Mutations of a minibinder against holo-[acyl-carrier-protein] synthase

Target sequence: MISGIGTDLIYIERIDATWQRFGERFLKRLLSENEYRQFESRGRDVRYLAKRFAAKEAAAKALGVGIGARARLCEIEVLNNPLGKPELSFYGAAADTIREQGIVGSHIALTDESDLAQAFVVFER

Starting binder: HHYLLDEFIKDLEELFEFFQKKGSKEESEHFKLKVNIVKKKLKKLKKLKAELKKTTDPEEKKRLEKEIEETADDVLDILLSLLVVFYFPPEDQ

Backbone model:
């Protein structure tokens, strides 16, 4: 049963400007440790950051809580399985929120085109 | 060390002022709540910075610096949640 759906669209330029302004503090608030290593290994690409931001906002919308104390950006992790498919993982308060809502499955799609990044998240219970 | 925190807080204040201008006509209850939370946290940061300048005890100084950093990180998290609402153009804002 679908328990939640969320989408987000963000201009890559917004992410770039924020990164230029706040540097490493922005990266650490946005990314999990595993994502940070992946970001580094992929050449510190701003499109990576924009897709992660969009994904985490979409996930928070699908949870109905928004980004905050119940689900922080760095607690919502997007990595890839061996086939390259993006997958969601949750830590800290975000993990507690997932458990409290009885969510048993998640699905995510990511894309970037021209000056935009987009994500789409579906939760099942 | 202290210098870096002052510049970070200044950047947070400037970004918040930008969002206040852009969102002055925003009537969402969630937006208004976030604005009030940020205002309170920025007032707390000013108070903690003033206390830090008066403090001579190295252990109390470390405690204040950690509390300032944590409070500033909270402000950044809230402001990041506003990027989906507001366009933040580089340099020509």
């Amino acid at each position: 049963m679908i328990s939640g759906i969320g989408t987000d669209l963000i201009y890559i330029e917004r992410i770039d400007a924020t990164w230029q302004r706040f540097g490493e503090r922005f990266l650490k608030r946005l990314l999990s440790e595993n994502e940070y290593r992946q970001f580094e290994s992929r050449g510190r690409d701003v499109r990576y950051l924009a897709k992660r931001f969009a994904a985490k906002e979409a996930a928070a919308k699908a949870l109905g809580v928004g980004i905050g104390a119940r689900a922080r950006l760095c607690e919502i992790e997007v990595l890839n399985n061996p086939l390259g498919k993006p997958e969601l993982s949750f830590y800290g308060a975000a993990a507690d929120t997932i458990r409290e809502q009885g969510i048993v499955g998640s699905h995510i799609a990511l894309t970037d085109e021209s000056d935009l990044a987009q994500a789409f998240v579906v939760f099942e219970r | 060390h202290h210098y870096l925190l002052d510049e970070f807080i200044k950047d947070l204040e400037e970004l918040f002022e930008f969002f206040q201008k852009k969102g002055s006509k925003e009537e969402s209850e969630h937006f208004k709540l976030k604005v009030n939370i940020v205002k309170k946290k920025l007032k707390k940061l000013k108070k903690l910075k003033a206390e830090l300048k008066k403090t001579t005890d190295p252990e109390e100084k470390k405690r204040l610096e950690k509390e300032i950093e944590e409070t500033a990180d909270d402000v950044l998290d809230i402001l990041l949640s506003l990027l989906v609402v507001f366009y933040f153009p580089p340099e020509d804002q």

The site on this gammaproteobacterial enzyme was mostly helical. Hydrophobic target residues, including Phe22, Phe26, Phe53 and Leu73, lay among arginines 14, 21, 25, 29 and 72, with Asp8 on a strand and Ile67 in a loop. The binder met them with its first and third helices and final loop. All structures and outcomes here were computed, and none was confirmed by experiment.

Candidate 1. The variant with leucine in place of Val84, in the binder's third helix, lost predicted affinity. Valine had rested against target Phe53 and Glu57, whereas leucine met Ile10, Arg14 and Phe53. Neighbouring binder Leu83 lost its backbone hydrogen bond to target Arg14, suggesting that the longer side chain crowded this spot.

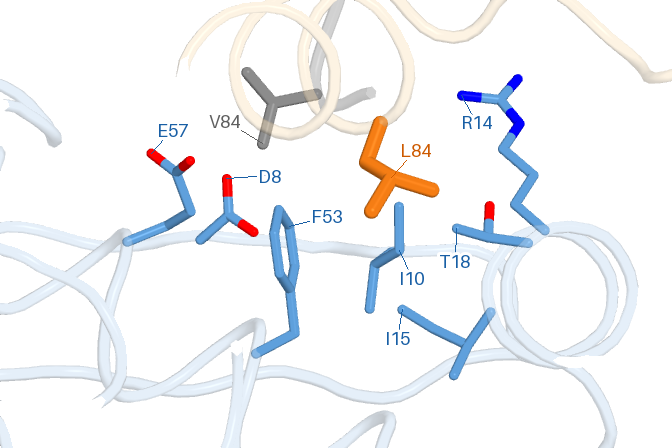
Leucine in place of Val84 near target Ile10, Arg14, Phe53 and Glu57, with the old side chain gray, the new one orange and target residues blue. The close-ups each come from a single predicted structure, whose polar contacts are dashed; only those that persist from model to model count as bonds in the text.

Candidate 2. Taken alone, arginine in place of Asp11, in the first helix, was predicted to bind about as tightly as the template, still the starting binder. A salt bridge to target Arg21 gave way to a hydrogen bond with its backbone, perhaps an even trade, while packing on Arg21 and Phe22 persisted. The mutation was not kept.

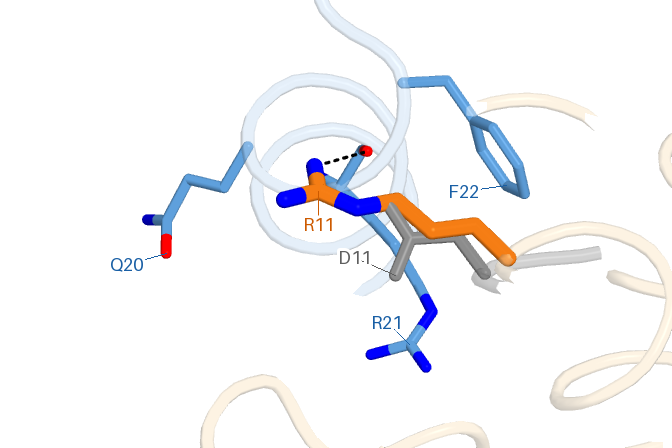
Arginine in place of Asp11, with target Gln20, Arg21 and Phe22.

Candidate 3. For phenylalanine in place of Leu12, tryptophan in place of Leu83 and tyrosine in place of Phe86, the prediction was much worse binding. The binder shifted, and Trp83 lay against target Thr18, Arg21 and Phe22, away from leucine's partner Phe53. Neither Phe12 nor Tyr86 made a lasting contact. The added bulk may have prevented the original fit.

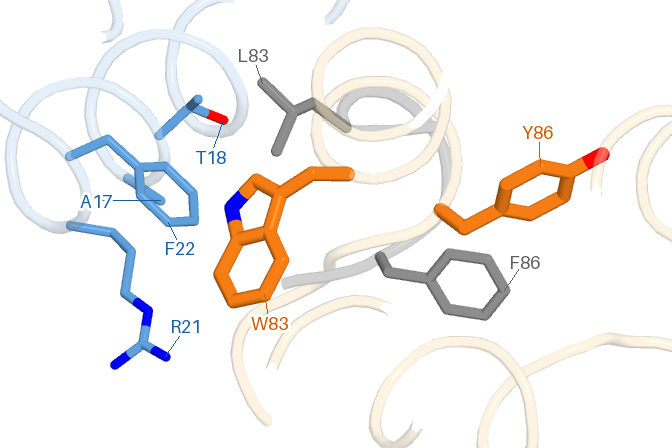
Tryptophan in place of Leu83 and tyrosine in place of Phe86 near target Thr18, Arg21 and Phe22, with the old binder overlaid on the new pose.

Candidate 4. With tyrosine in place of Phe8, asparagine in place of Asp73 and serine in place of Val84, predicted binding improved. Tyr8 preserved the packing on target Phe22 and Arg25, while Asn73 stayed against Arg29 but gave up a salt bridge to Arg25. Ser84 hydrogen-bonded to target Asp8, and a small hydroxyl plausibly suited that acidic spot. No mutation could be credited alone, and all three entered the template.

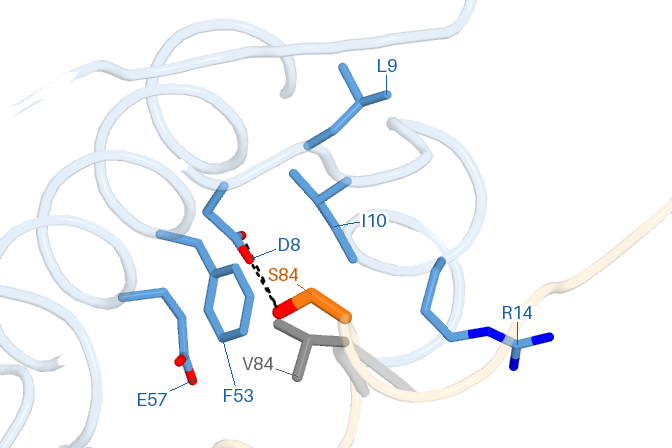
Serine in place of Val84, with target Asp8, Phe53 and Glu57.

Candidate 5. The variant with phenylalanine in place of Leu12, in the first helix, lost a great deal of predicted affinity. Both side chains packed on target Phe22, so the contacts explained little. The rigid ring may have fitted poorly where leucine had sat.

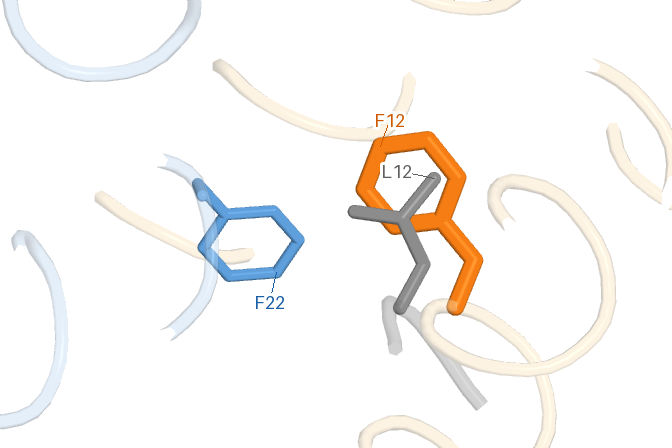
Phenylalanine in place of Leu12, beside target Phe22.

Candidate 6. Together, arginine in place of Lys34, tryptophan in place of Leu76 and glutamate in place of Asp77 were predicted to bind far less tightly than the template. Arg34, in the second helix, made no stable contact. Glu77 kept the salt bridge to target Arg29 but lost that to Arg72. Trp76 reached target Phe26, while binder Tyr8 and Leu12 came off Phe22, possibly displaced by the large ring.

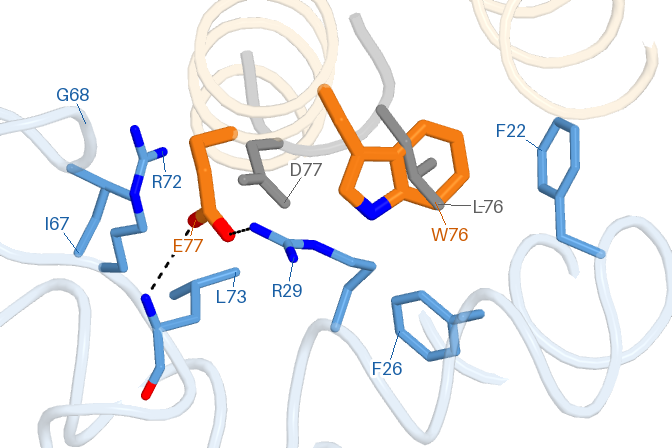
Glutamate in place of Asp77 and tryptophan in place of Leu76, with target Phe22, Phe26, Arg29 and Arg72.

Candidate 7. For serine in place of Tyr3, aspartate in place of Tyr8 and arginine in place of Glu69, the forecast was much worse binding. All three original residues had engaged target Arg25. Asp8 formed a salt bridge to it but left target Phe22, and the other two lost contact. One new charge pair apparently could not replace the old pair and the aromatic packing.

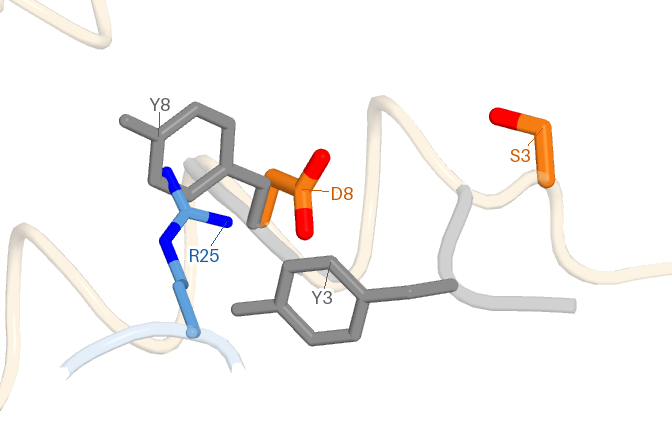
Aspartate in place of Tyr8 and serine in place of Tyr3 near target Arg25, with the old binder overlaid on the new pose.

Candidate 8. With valine in place of Tyr3, tyrosine in place of Leu76 and tyrosine in place of Phe88, modelled binding weakened sharply. Val3 lost target Arg25, and Tyr88, in the final loop, traded packing on Arg14 for a hydrogen bond to Arg21. Tyr76 exchanged target Arg25 for Phe26, as tryptophan had, hinting that large rings sat badly there.

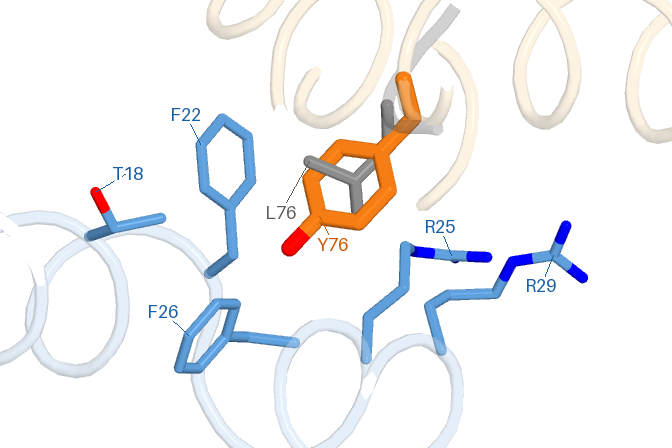
Tyrosine in place of Leu76, with target Phe22, Arg25, Phe26 and Arg29.

Candidate 9. The variant with aspartate in place of Glu14, lysine in place of Leu83 and leucine in place of Phe88 lost much predicted affinity. Asp14 retained the salt bridge to target Arg21, while Leu88 only grazed the target. Lys83 paired with target Glu57 but left Phe53 and approached the like-charged Lys61, probably a poor exchange. Binder Ser84 also lost its hydrogen bond.

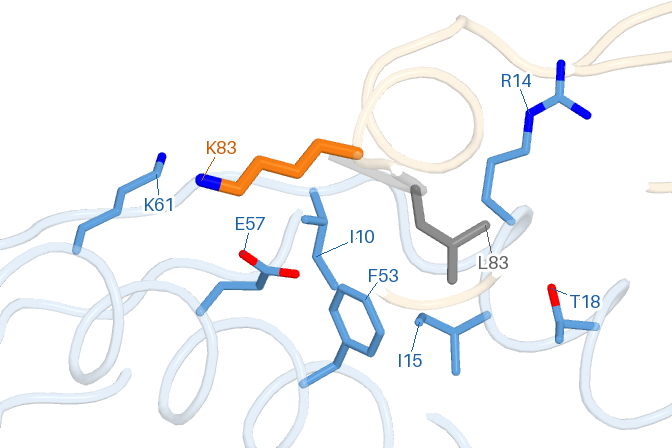
Lysine in place of Leu83, with target Phe53, Glu57 and Lys61.

Candidate 10. By itself, glutamine in place of Phe88 was expected to bind about as tightly as the template. Packing on target Arg14 disappeared and glutamine merely brushed target Tyr11, so this loop contact seemed dispensable. The template retained phenylalanine.

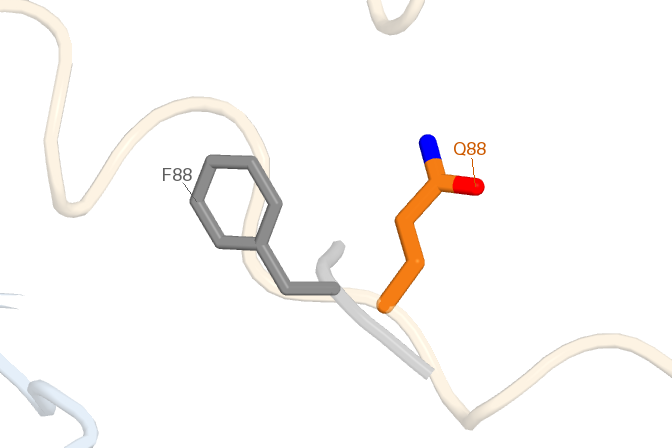
Glutamine in place of Phe88, with the old binder overlaid on the new pose and no target residue near enough to draw.

Candidate 11. For proline in place of Tyr3, aspartate in place of Tyr8 and tyrosine in place of Asp11, the prediction was far worse binding. Pro3 scarcely reached target Arg25, Asp8 left it, and Tyr11 held Arg21 but not Phe22. Binder Glu14 and Leu15 also lost their contacts, suggesting a disturbance along the first helix.

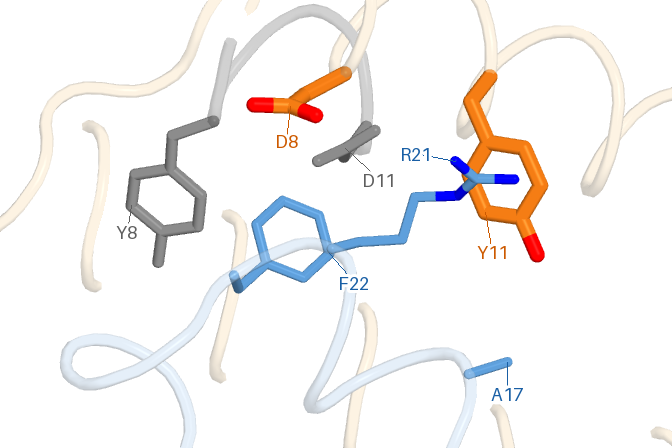
Tyrosine in place of Asp11 and aspartate in place of Tyr8 near target Arg21 and Phe22, with the old binder overlaid on the new pose.

Candidate 12. With proline in place of Asp77, predicted binding fell steeply. Salt bridges to target Arg29 and Arg72 vanished, and binder Leu80 came off target Leu73. Proline lacks both a charge and a backbone amide hydrogen, so it may have distorted the third helix as well as removing the pairing.

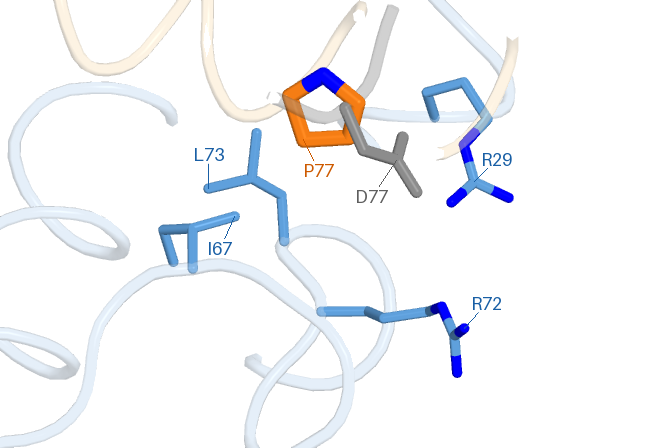
Proline in place of Asp77, with target Arg29, Ile67, Arg72 and Leu73.

Candidate 13. The variant with glutamate in place of Asp77 and tryptophan in place of both Leu80 and Phe88 suffered a large loss of predicted affinity. Glu77 made neither of aspartate's salt bridges, and Trp88 left target Arg14 to hydrogen-bond with Thr18. Trp80 spread beyond leucine's partners, target Phe26 and Leu73, onto Thr18, Phe22 and Arg29. It may have displaced binder Tyr8 and Asp11, which both lost Phe22.

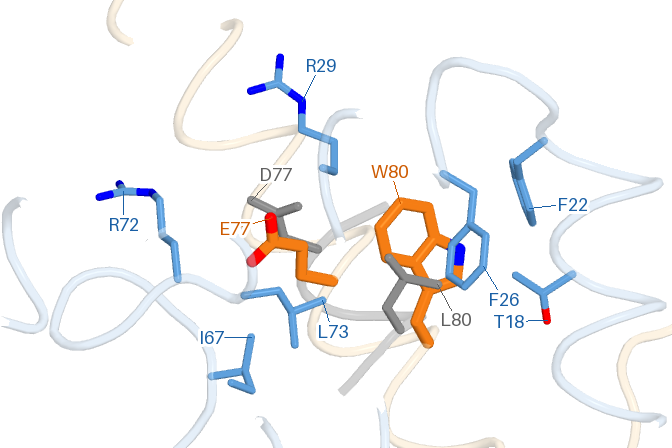
Tryptophan in place of Leu80 and glutamate in place of Asp77, with target Phe22, Phe26, Arg29 and Leu73.

Candidate 14. On its own, valine in place of Leu80 was predicted to bind less tightly than the template. It still met target Phe26 and Leu73 and added Phe53, so no lost contact explained the result. Valine may have filled the space less well or, being beta-branched, suited the helix less.

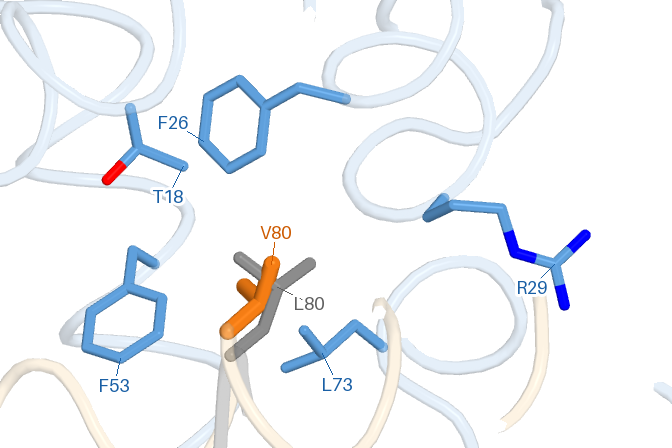
Valine in place of Leu80, with target Phe26, Phe53 and Leu73.

Candidate 15. For glutamine in place of Tyr8, glutamate in place of Asn73 and valine in place of Asp77, the forecast was much worse binding. No reliable pose emerged, leaving the new contacts unknown. Removing both the ring against target Phe22 and the charge between Arg29 and Arg72 was a plausible cause.

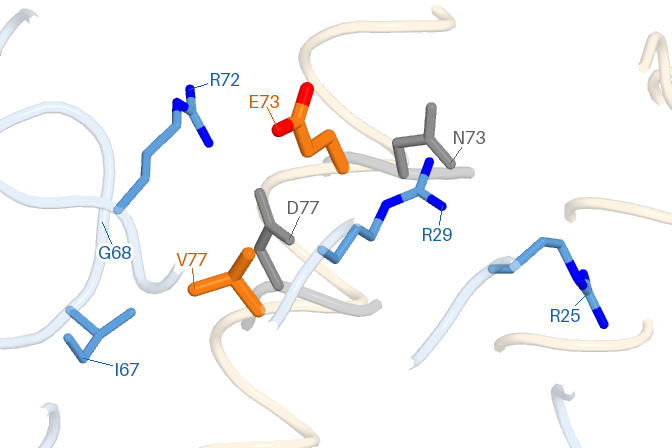
Valine in place of Asp77 and glutamate in place of Asn73, with target Arg25, Arg29 and Arg72.

Candidate 16. With aspartate in place of Glu14, methionine in place of Phe18 and leucine in place of Phe88, predicted binding held steady. Asp14 lost the salt bridge to target Arg21, Met18 just reached that residue, and Leu88 skimmed Arg14. Candidate 9 had shared two of these mutations, which pointed to Lys83 as its likely liability. None was carried forward.

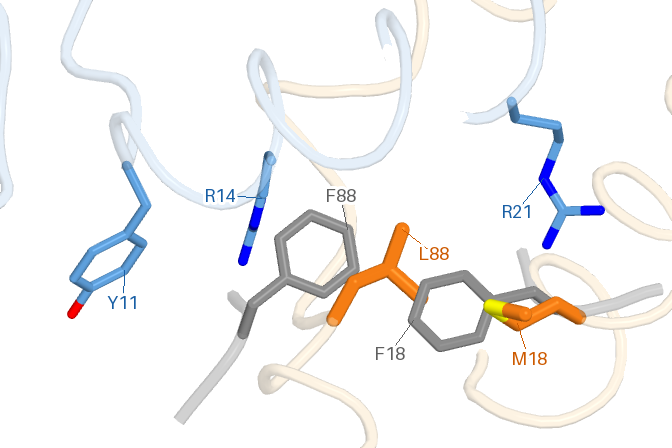
Leucine in place of Phe88 and methionine in place of Phe18, with target Tyr11, Arg14 and Arg21.

Candidate 17. The variant with threonine in place of Asp11, arginine in place of Leu83 and aspartate in place of Ser84 dropped greatly in predicted affinity. The binder shifted, although Thr11 stayed on target Arg21 and Phe22. Arg83 left target Phe53 and paired with Asp8, close to the positive Lys61. Asp84 lost serine's hydrogen bond to target Asp8, perhaps repelled by it.

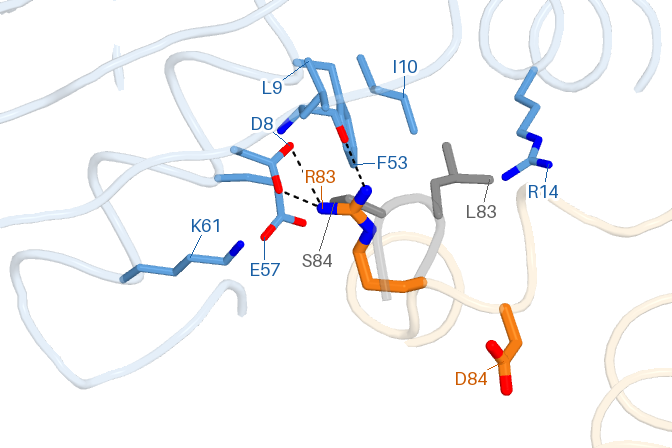
Arginine in place of Leu83 and aspartate in place of Ser84, with target Asp8, Phe53 and Lys61.

Candidate 18. Combined, glycine in place of Tyr8, lysine in place of Leu83 and asparagine in place of Phe88 were expected to bind far less tightly than the template. The pose was too uncertain to interpret. Since position 88 had tolerated substitution, losing the side chains that packed on target Phe22 and Phe53 seemed the likelier cause.

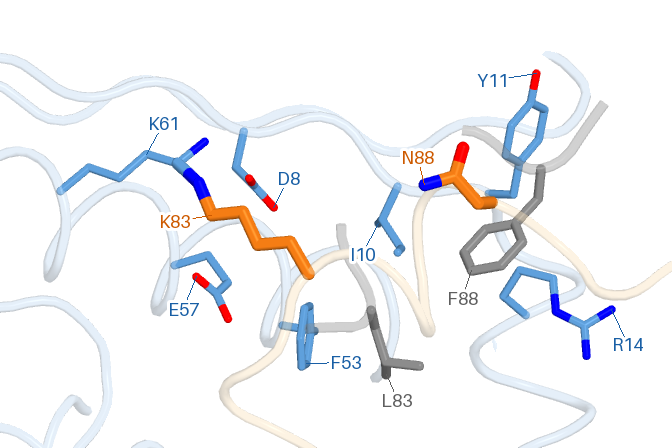
Lysine in place of Leu83 and asparagine in place of Phe88, with target Arg14, Phe53, Glu57 and Lys61.

Candidate 19. For arginine in place of Asp11, now on the template from candidate 4, the prediction was better binding. Arginine again kept the packing on target Arg21 and Phe22 and hydrogen-bonded to the Arg21 backbone. This time aspartate had no salt bridge to surrender, which may explain the difference from candidate 2. The mutation was kept.

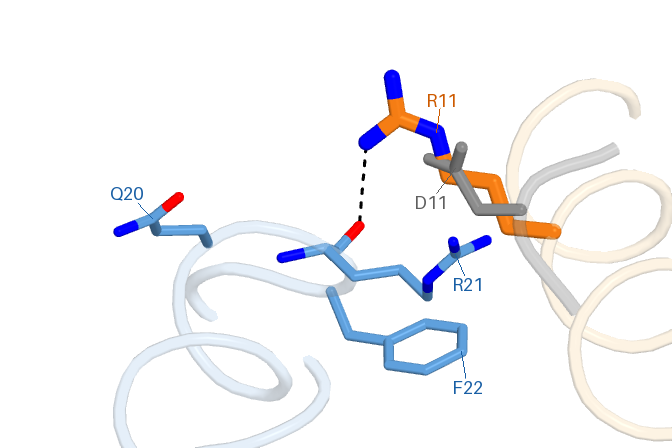
Arginine in place of Asp11, beside target Gln20, Arg21 and Phe22.

Candidate 19 was the best design overall, carrying Tyr8, Arg11, Asn73 and Ser84. Its interface was modelled with confidence, and it was predicted to bind far better than the starting binder.

Final binder: HHYLLDEYIKRLEELFEFFQKKGSKEESEHFKLKVNIVKKKLKKLKKLKAELKKTTDPEEKKRLEKEIEETANDVLDILLSLLSVFYFPPEDQ

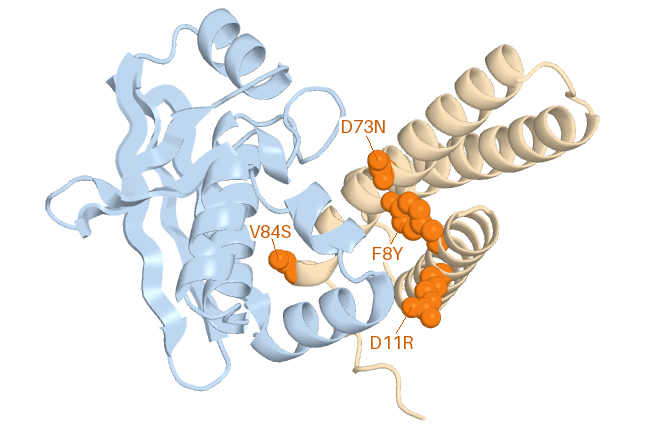
The final complex, with the target pale blue, the binder pale orange and side chains that differ from the start as orange spheres.

For this target, the predictions favored a closely fitted hydrophobic centre: an aromatic ring at binder position 8 and leucines at 12 and 76 against target Phe22, leucine at 80 against Phe26 and Leu73, and leucine at 83 against Phe53. Around it, they favored aspartate at binder 77 between target Arg29 and Arg72 and, in the improved template, arginine at 11 reaching the Arg21 backbone. A small hydrogen-bond donor at binder 84 appeared to suit target Asp8, though serine was never tested alone. Binder positions 14, 18 and 88 seemed more forgiving.

The predictions disfavored phenylalanine at binder 12, proline at 77, valine at 80 and leucine at 84. On the less certain evidence of combined mutations, they also disfavored large rings at 76, 80 and 83, positive charge at 83 near target Lys61, and removal of the ring at 8.